Engineer: The target is a DUF4224 domain-containing protein from Betaproteobacteria: MFLTAEEVRQLTNRVQRRAQAVVLNSLGVEHKIRPDGSIIVLRAHVEHLLGAGTPAYRQEREYEIDRSIM

The starting antibody Fv, numbered sequentially along each chain, is: VH: EVQLVESGGGLVKPGGSLRLSCAASGFSFIFDYMHWVRQAPGKGLEWVSSILVFSGSTYYADSVKGRFTISRDNSGNSLFLQMNSLRVEDTAVYYCARTELVVIDHGFFYILGNWGQGTLVTVSS VL: QSVLTQTPSASGTPGQRVTISCSGSRSNIGRGNVYWFQQFPGAAPQLLIYRNNERPSGVPARFSGSKSDTSASLAISGLRSEDEAHYYCAAYDSSYGGYVFGGGTKVTVL

Predicted complex (target, then binder):
């Protein structure tokens, strides 16, 4: 499932697609651009990035959600 | 302007139930964490529950697990706390609080910064 | 009782410097951001310091925060009568999975 256009606007606080893409890059959010210029963002990616936990045995820091930003 | 307004507090007997509401206005909380934090009369602040609004992931203090349920209505920009099996020690002012997602040039962070004025819950025989 | 340990009270005369300590652990202050909240009687907490030492707009520069290892401090320089309030430290605790608060410090202006 993808983010809706409204959800992308809310996440980026931008209306224009180019500006939205700049903010998504700043957030570290992976996205794709369709041929018509629309932005594709996976819902699960955002859910994980913003706070979903990872399994404990993935002790290497690259897999652990960084709660230090809380 | 940013406002959080709690409602639903009142007097309830031990073992009873109560549902708190928090209306958020002046911002969309869809990518924020939202919280309930309580303060017993003359005491300090105690975290009760949190929700990552976008995913619906919920978190609870040990003292309320299994009795309290945090939820939200994204379309109505509202947060809720269903409190069951209430005890005298649940007596407190309950605050709705917001941890805002802040985007910067190379990353993001969160700020726990907005609080409502609270709603009083009294659990007494 | 509280997960974070605060000095319970502090006092000073107008113009003095008052320092409040907050002691935590590696799972909270040691890993992440420290918040300070000011609470006046009958009112909700208000954000005073975030990210250890950052001030939101409108908070005067005489409030300053610092953090070292698993402890944090709030300093109030040039103490004023309107600073009389309770002050709470807070941090996210990664082991508990939620925010933890200090027990609060009552600051009295003499």
């Amino acid at each position: 499932m993808f983010l809706t256009a409204e959800e992308v606007r809310q996440l980026t606080n931008r209306v224009q697609r180019r500006a939205q893409a700049v903010v998504l890059n700043s957030l570290g959010v992976e996205h794709k651009i369709r041929p018509d210029g629309s932005i594709i963002v996976l819902r699960a990616h955002v859910e994980h990035l913003l706070g979903a936990g990872t399994p404990a045995y993935r002790q290497e820091r690259e897999y652990e959600i960084d709660r230090s930003i809380m | 302007e940013v406002q959080l307004v709690e409602s639903g507090g009142g007097l309830v007997k031990p073992g009873g139930s109560l549902r708190l509401s928090c209306a958020a206005s002046g911002f969309s909380f869809i990518f924020d964490y939202m919280h309930w934090v309580r303060q017993a009369p003359g005491k300090g602040l105690e975290w009760v529950s949190s929700i990552l609004v976008f995913s619906g992931s919920t978190y609870y203090a040990d003292s309320v697990k299994g009795r309290f349920t945090i939820s939200r209505d994204n379309s109505g920009n509202s947060l809720f706390l269903q409190m069951n099996s209430l005890r005298v020690e649940d007596t407190a002012v309950y605050y709705c609080a917001r941890t805002e997602l802040v985007v910067i040039d190379h990353g993001f962070f969160y700020i726990l910064g907005n609080w409502g004025q609270g709603t009083l819950v009294t659990v007494s025989s | 009782q509280s997960v974070l340990t605060q000095t319970p009270s502090a006092s000073g005369t107008p113009g003095q410097r008052v320092t409040i300590s907050c002691s935590g652990s590696r799972s909270n202050i040691g890993r992440g951001n420290v918040y300070w909240f000011q609470q006046f009687p009958g009112a909700a907490p208000q954000l005073l310091i975030y990210r250890n030492n950052e001030r939101p707009s409108g908070v005067p520069a005489r409030f300053s925060g610092s953090k070292s290892d698993t402890s944090a401090s709030l300093a109030i320089s040039g103490l004023r009568s309107e600073d009389e309030a309770h002050y709470y430290c807070a941090a996210y605790d990664s082991s508990y999975g939620g925010y933890v608060f200090g027990g609060g410090t009552k600051v009295t202006v003499l």

Analyst: Every structure and outcome here reflects a prediction model's view of the interface, not a laboratory measurement.

Engineer: The first round puts leucine in place of VH Tyr33, which hydrogen-bonds to the target's Leu50 backbone and rests against its Met70. What happens?

Analyst: The variant ranks lower, and the model cannot place it confidently. Leucine has neither the ring nor the hydroxyl, so one or both probably matter.

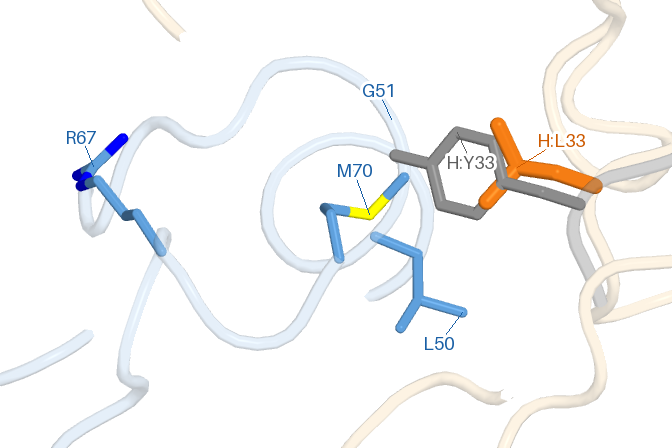
Leucine (orange) in place of VH Tyr33 (gray), with target Leu50 and Met70 in blue. In every panel, a dashed line is a polar contact in that particular model; the discussion ignores those that don't recur across predictions.

Engineer: What about glutamine in place of VH Gly107, whose backbone bonds to that of target Ser26?

Analyst: It ranks about level, so glycine stays. The pose shifts and glutamine only grazes target Leu27, while a new bond from VH His106 to target Ser26 may offset lost contacts.

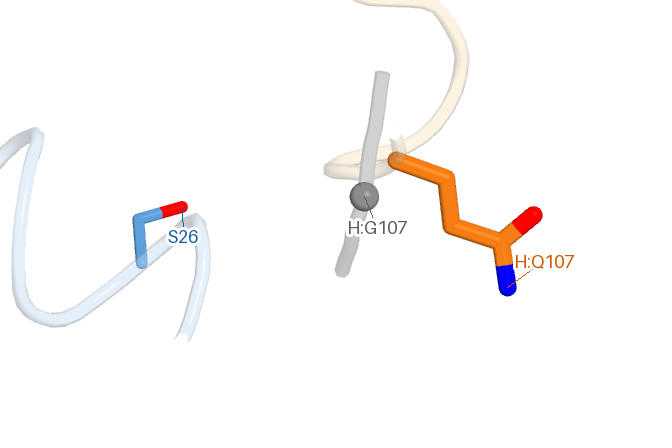
Glutamine in place of VH Gly107, beside target Ser26.

Engineer: And valine in place of VL Arg31, which forms a salt bridge with target Glu64?

Analyst: The ranking hardly moves, and the mutation is not kept. Valine finds no stable partner in a shifted pose, suggesting that the bridge is dispensable.

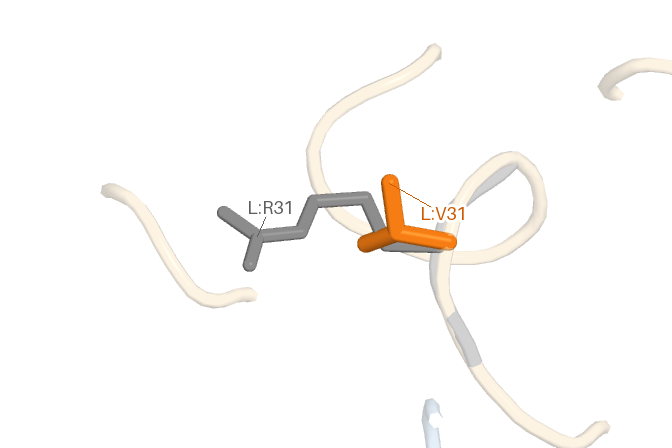
Valine in place of VL Arg31, with the old binder overlaid on the new pose.

Engineer: Next come glutamate in place of VH Tyr33 and leucine in place of VL Tyr99. Both tyrosines touch target Met70, and the first bonds to target Leu50.

Analyst: The pair underperforms in silico and yields no reliable pose. A charge beside nonpolar residues may be costly, but the two effects cannot be separated.

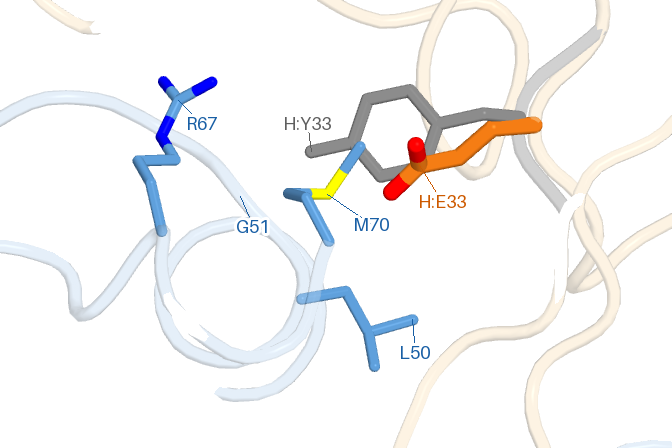
Glutamate in place of VH Tyr33, overlaid on the earlier pose near target Leu50 and Met70.

Engineer: VH Phe31 lies against target Glu7, Gln10, Leu11, Val46 and Leu50. How does valine fare in its place?

Analyst: It is less likely to bind, by the model, and its placement is uncertain. The ring spans two target helices, which valine is probably too small to do.

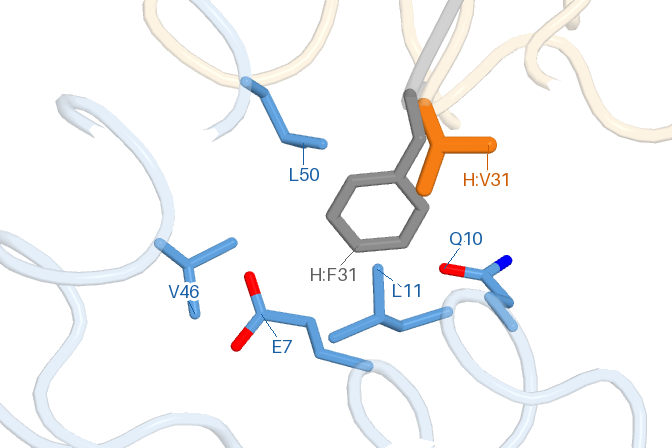
Valine in place of VH Phe31, near target Leu11, Val46 and Leu50.

Engineer: What of aspartate in place of VH Leu52, which touches target Leu50?

Analyst: That ranks lower, with no dependable pose. Pressing a carboxylate against leucine would likely strip away its water without supplying a polar partner.

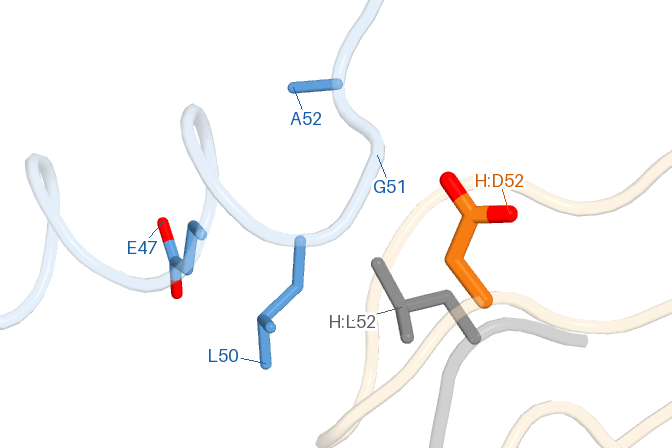
Aspartate in place of VH Leu52, overlaid on the earlier pose near target Glu47 and Leu50.

Engineer: Suppose serine goes in place of VL Arg31, the partner of target Glu64?

Analyst: It performs about the same in silico and is set aside. Serine just brushes target Ala56 and Tyr57, again implying that this salt bridge adds little.

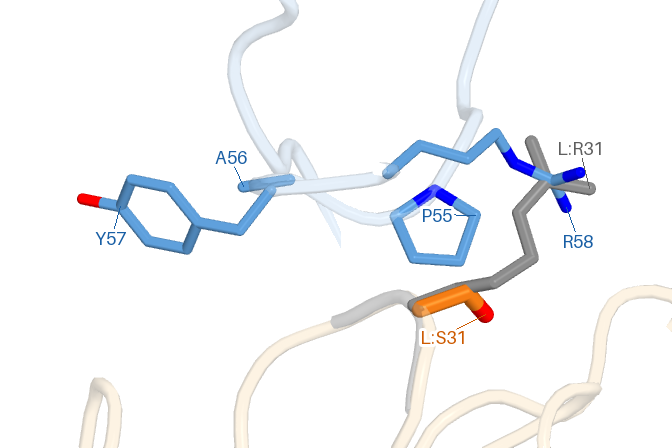
Serine in place of VL Arg31, near target Ala56 and Tyr57 in the new pose.

Engineer: And tyrosine in place of VH Phe108, which nestles among target Leu27, Leu49, Leu50 and Ile69?

Analyst: By the model, binding is less likely. No convincing pose emerges, but the added hydroxyl plausibly fits poorly in such nonpolar surroundings.

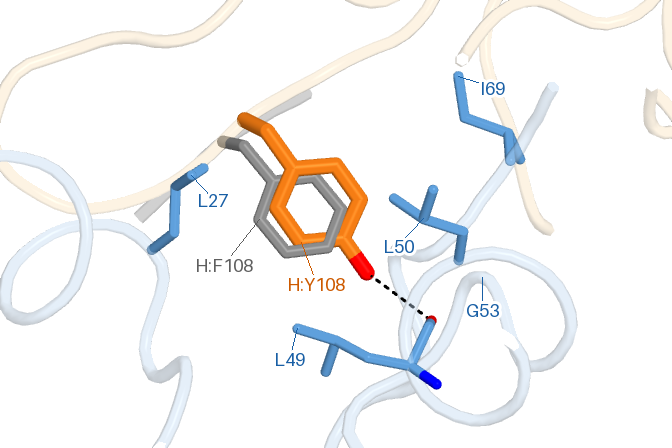
Tyrosine in place of VH Phe108, among target Leu27, Leu49 and Leu50.

Engineer: How about tryptophan in place of VL Tyr35, which contacts target Met70 and bonds to its backbone?

Analyst: The rank is essentially unchanged, so the starting sequence remains the working design. The pose moves and tryptophan meets target Pro55, perhaps trading one contact for another.

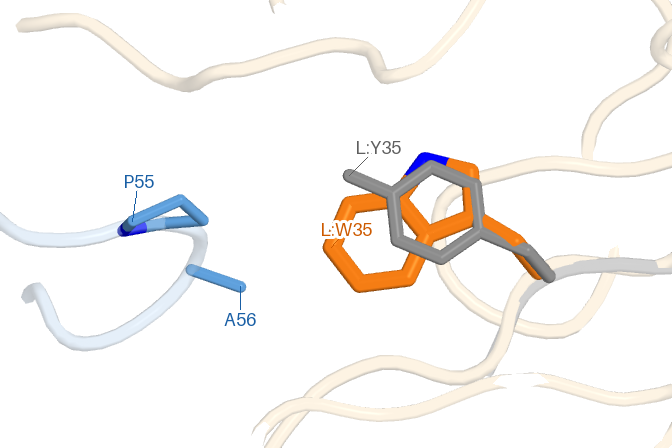
Tryptophan in place of VL Tyr35, near target Pro55 and Ala56 in the new pose.

Engineer: VH Leu101 leans on target Leu50. What does tyrosine do in its place?

Analyst: It outperforms the working design in silico by a wide margin and is carried forward. Tyrosine keeps that contact, reaches target Leu11 and hydrogen-bonds to its backbone. Nearby, VH Val103 gains target Thr12 and Asn13, and VH Asp105 forms a salt bridge with target Arg14, though VH Gly107 loses its backbone bond. The longer, polar-tipped side chain seems to anchor CDR-H3 against this stretch.

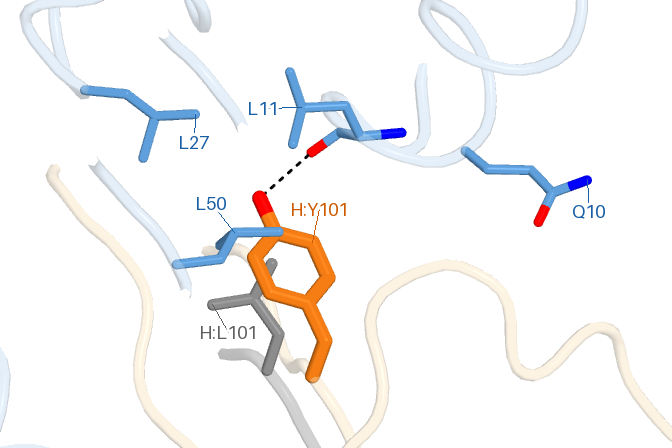
Tyrosine in place of VH Leu101, with target Leu11 and Leu50.

Engineer: On that background, what about isoleucine in place of VH Phe31, the ring between target Leu11 and Val46?

Analyst: It ranks far lower, and the model settles on no clear pose. As with valine, a branched aliphatic group seems unable to stand in for the broad ring.

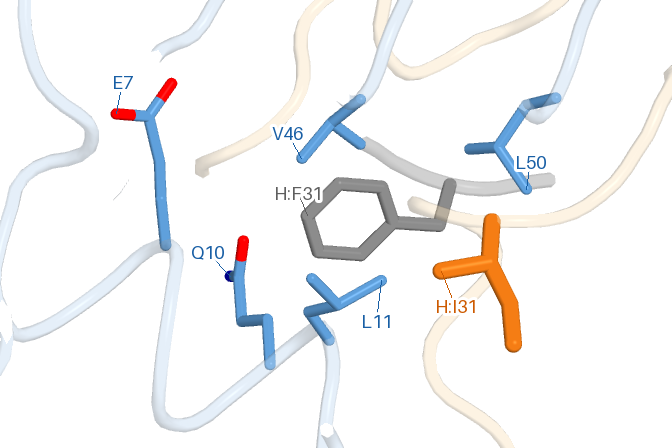
Isoleucine in place of VH Phe31, near target Gln10, Leu11 and Val46.

Engineer: This round has isoleucine in place of VH Phe108, from the target's leucine cluster, and asparagine in place of VL Tyr35, which holds target Met70.

Analyst: Together they underperform badly in silico. In a shifted pose, isoleucine retains only target Leu27 and asparagine has no lasting contact. Lost nonpolar packing is a likely cause, though neither mutation can be blamed alone.

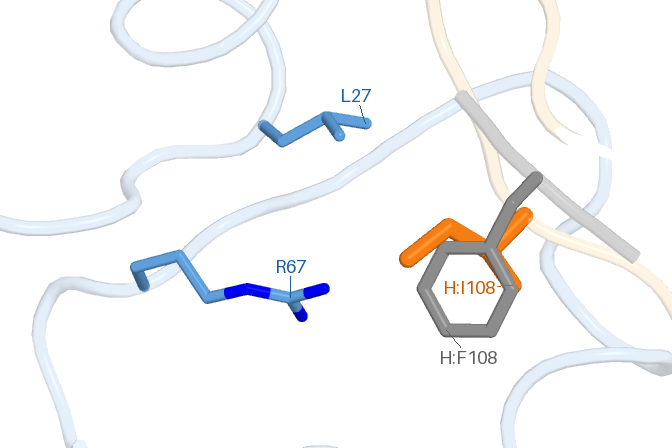
Isoleucine in place of VH Phe108, near target Leu27 and Arg67 in the new pose.

Engineer: What follows from isoleucine in place of VH Phe54, which sits against target Arg43, Val46 and Glu47?

Analyst: The variant is more likely to bind, by the model, and becomes the working design. Isoleucine touches the same residues, so the contacts do not explain the gain.

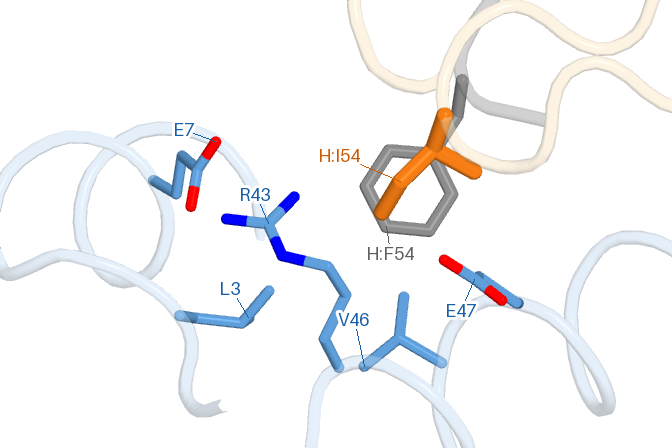
Isoleucine in place of VH Phe54, beside target Arg43, Val46 and Glu47.

Engineer: And threonine in place of VH Tyr110, which covers target Ile69 and Met70 and shares a backbone bond with the former?

Analyst: It ranks lower. Threonine still touches and bonds to target Ile69, but the pose shifts and VL Tyr35 loses its bond to target Met70. A ring may fill this space better.

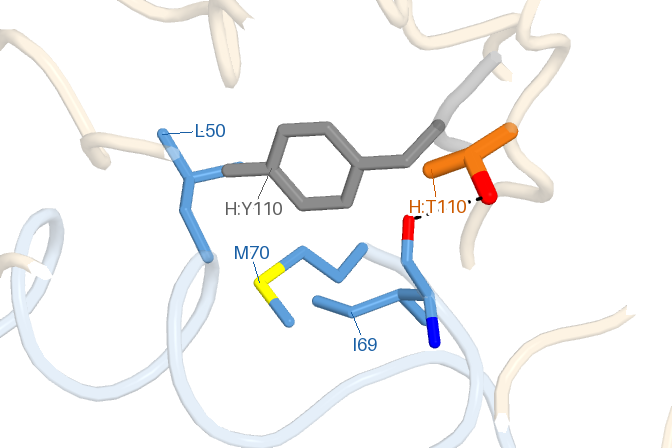
Threonine in place of VH Tyr110, with target Ile69 and Met70.

Engineer: Now take phenylalanine in place of VH Tyr101, which bonds to target Leu11, with leucine in place of VL Tyr92, which touches target Met70.

Analyst: By the model, this pair is far less likely to bind. Phenylalanine still meets target Leu11 and Leu50 but cannot make the hydrogen bond. The pose changes, the new leucine meets target Tyr57, and VH Val103 leaves target Thr12 and Asn13. The missing hydroxyl may matter, but the second mutation clouds that reading.

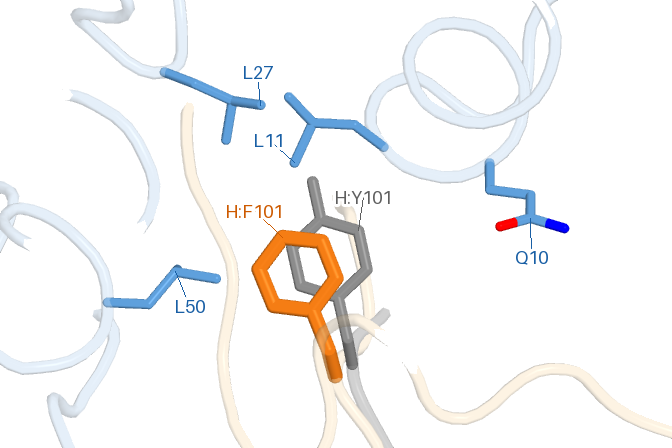
Phenylalanine in place of VH Tyr101, with target Leu11 and Leu50.

Engineer: What about asparagine in place of VH Ser28, which skims target Gln10, plus phenylalanine in place of VH Tyr110, beside target Ile69 and Met70?

Analyst: They rank on a par with the working design and are not adopted. Asparagine lies against target Gln10 and adds a backbone hydrogen bond, while phenylalanine keeps the old contacts and reaches target Leu50. Extra contacts evidently need not raise the rank.

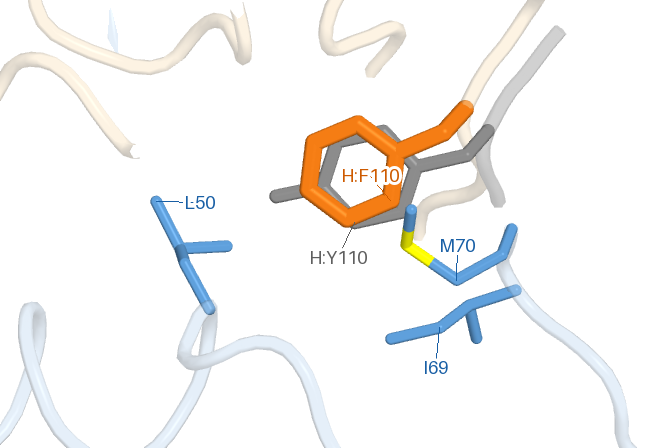
Phenylalanine in place of VH Tyr110, with target Leu50, Ile69 and Met70.

Engineer: And phenylalanine in place of VH Tyr110 together with arginine in place of VL Tyr92? Both tyrosines contact target Met70.

Analyst: This combination ranks higher, and both mutations join the working design. In a shifted pose, phenylalanine rests on target Leu50, while arginine lies along target Tyr57 and forms a salt bridge with target Glu60. Contacts with the target's tail fall away, and VL Lys67 comes near the like-charged target Arg61. The new bridge may outweigh those costs, but arginine is not tested alone.

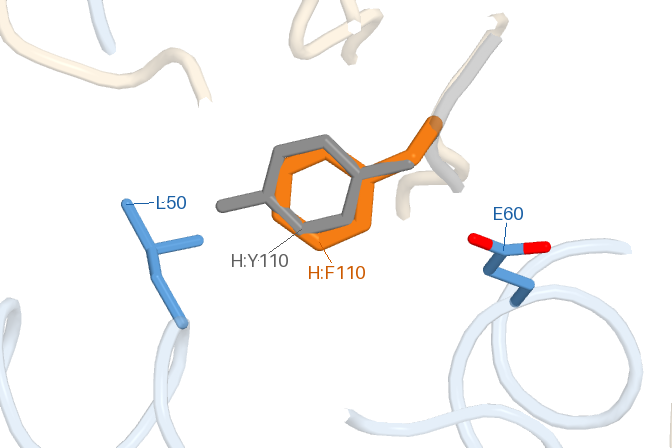
Phenylalanine in place of VH Tyr110, near target Leu50 and Glu60 in the new pose.

Engineer: How does leucine do in place of VH Phe31, which still touches target Glu7, Gln10, Leu11, Val46 and Leu50?

Analyst: It underperforms in silico, so phenylalanine stays. The pose moves and leucine misses target Glu7 and Val46, again suggesting that the site needs the ring's breadth.

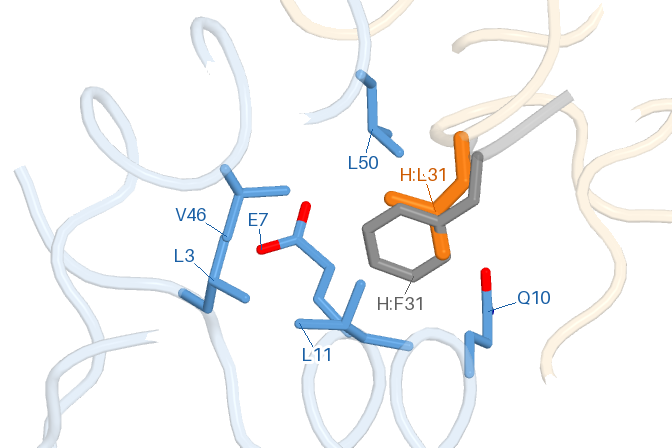
Leucine in place of VH Phe31, near target Gln10, Leu11 and Leu50.

Engineer: Which design comes out best overall?

Analyst: The one with isoleucine in place of VH Phe54, tyrosine in place of VH Leu101, phenylalanine in place of VH Tyr110 and arginine in place of VL Tyr92. It ranks far higher than the start, with moderate confidence in its predicted interface: VH: EVQLVESGGGLVKPGGSLRLSCAASGFSFIFDYMHWVRQAPGKGLEWVSSILVISGSTYYADSVKGRFTISRDNSGNSLFLQMNSLRVEDTAVYYCARTEYVVIDHGFFFILGNWGQGTLVTVSS VL: QSVLTQTPSASGTPGQRVTISCSGSRSNIGRGNVYWFQQFPGAAPQLLIYRNNERPSGVPARFSGSKSDTSASLAISGLRSEDEAHYYCAARDSSYGGYVFGGGTKVTVL

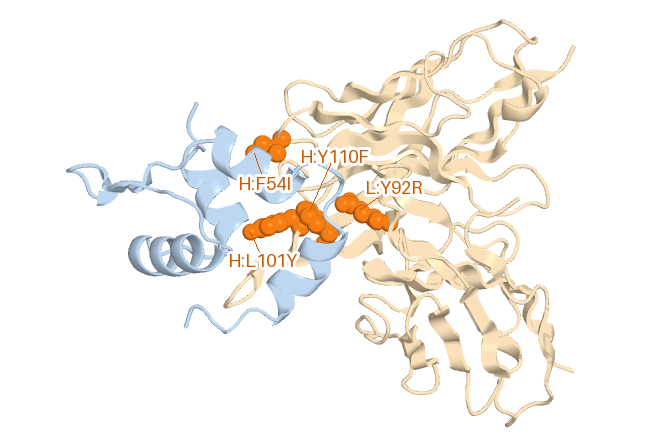
The whole final complex, with the target pale blue, the binder pale orange and the changed side chains as orange spheres.

Engineer: What does this target want from a binder?

Analyst: The predictions favor a nonpolar cover over target Leu11, Leu27, Val46 and Leu50, built from VH Phe31, VH Leu52, VH Ile54 and VH Phe108, with an aromatic ring at VH position 110. They favor tyrosines at VH positions 33 and 101, where hydroxyls can reach the target's backbone. The best model also pairs VH Asp105 with target Arg14 and VL Arg92 with target Glu60, whereas VL position 31 appears tolerant. They argue against aliphatic replacements for VH Phe31, a small residue at VH position 110, giving up either backbone-bonding tyrosine, and adding a charge at VH position 52 or a hydroxyl at VH position 108.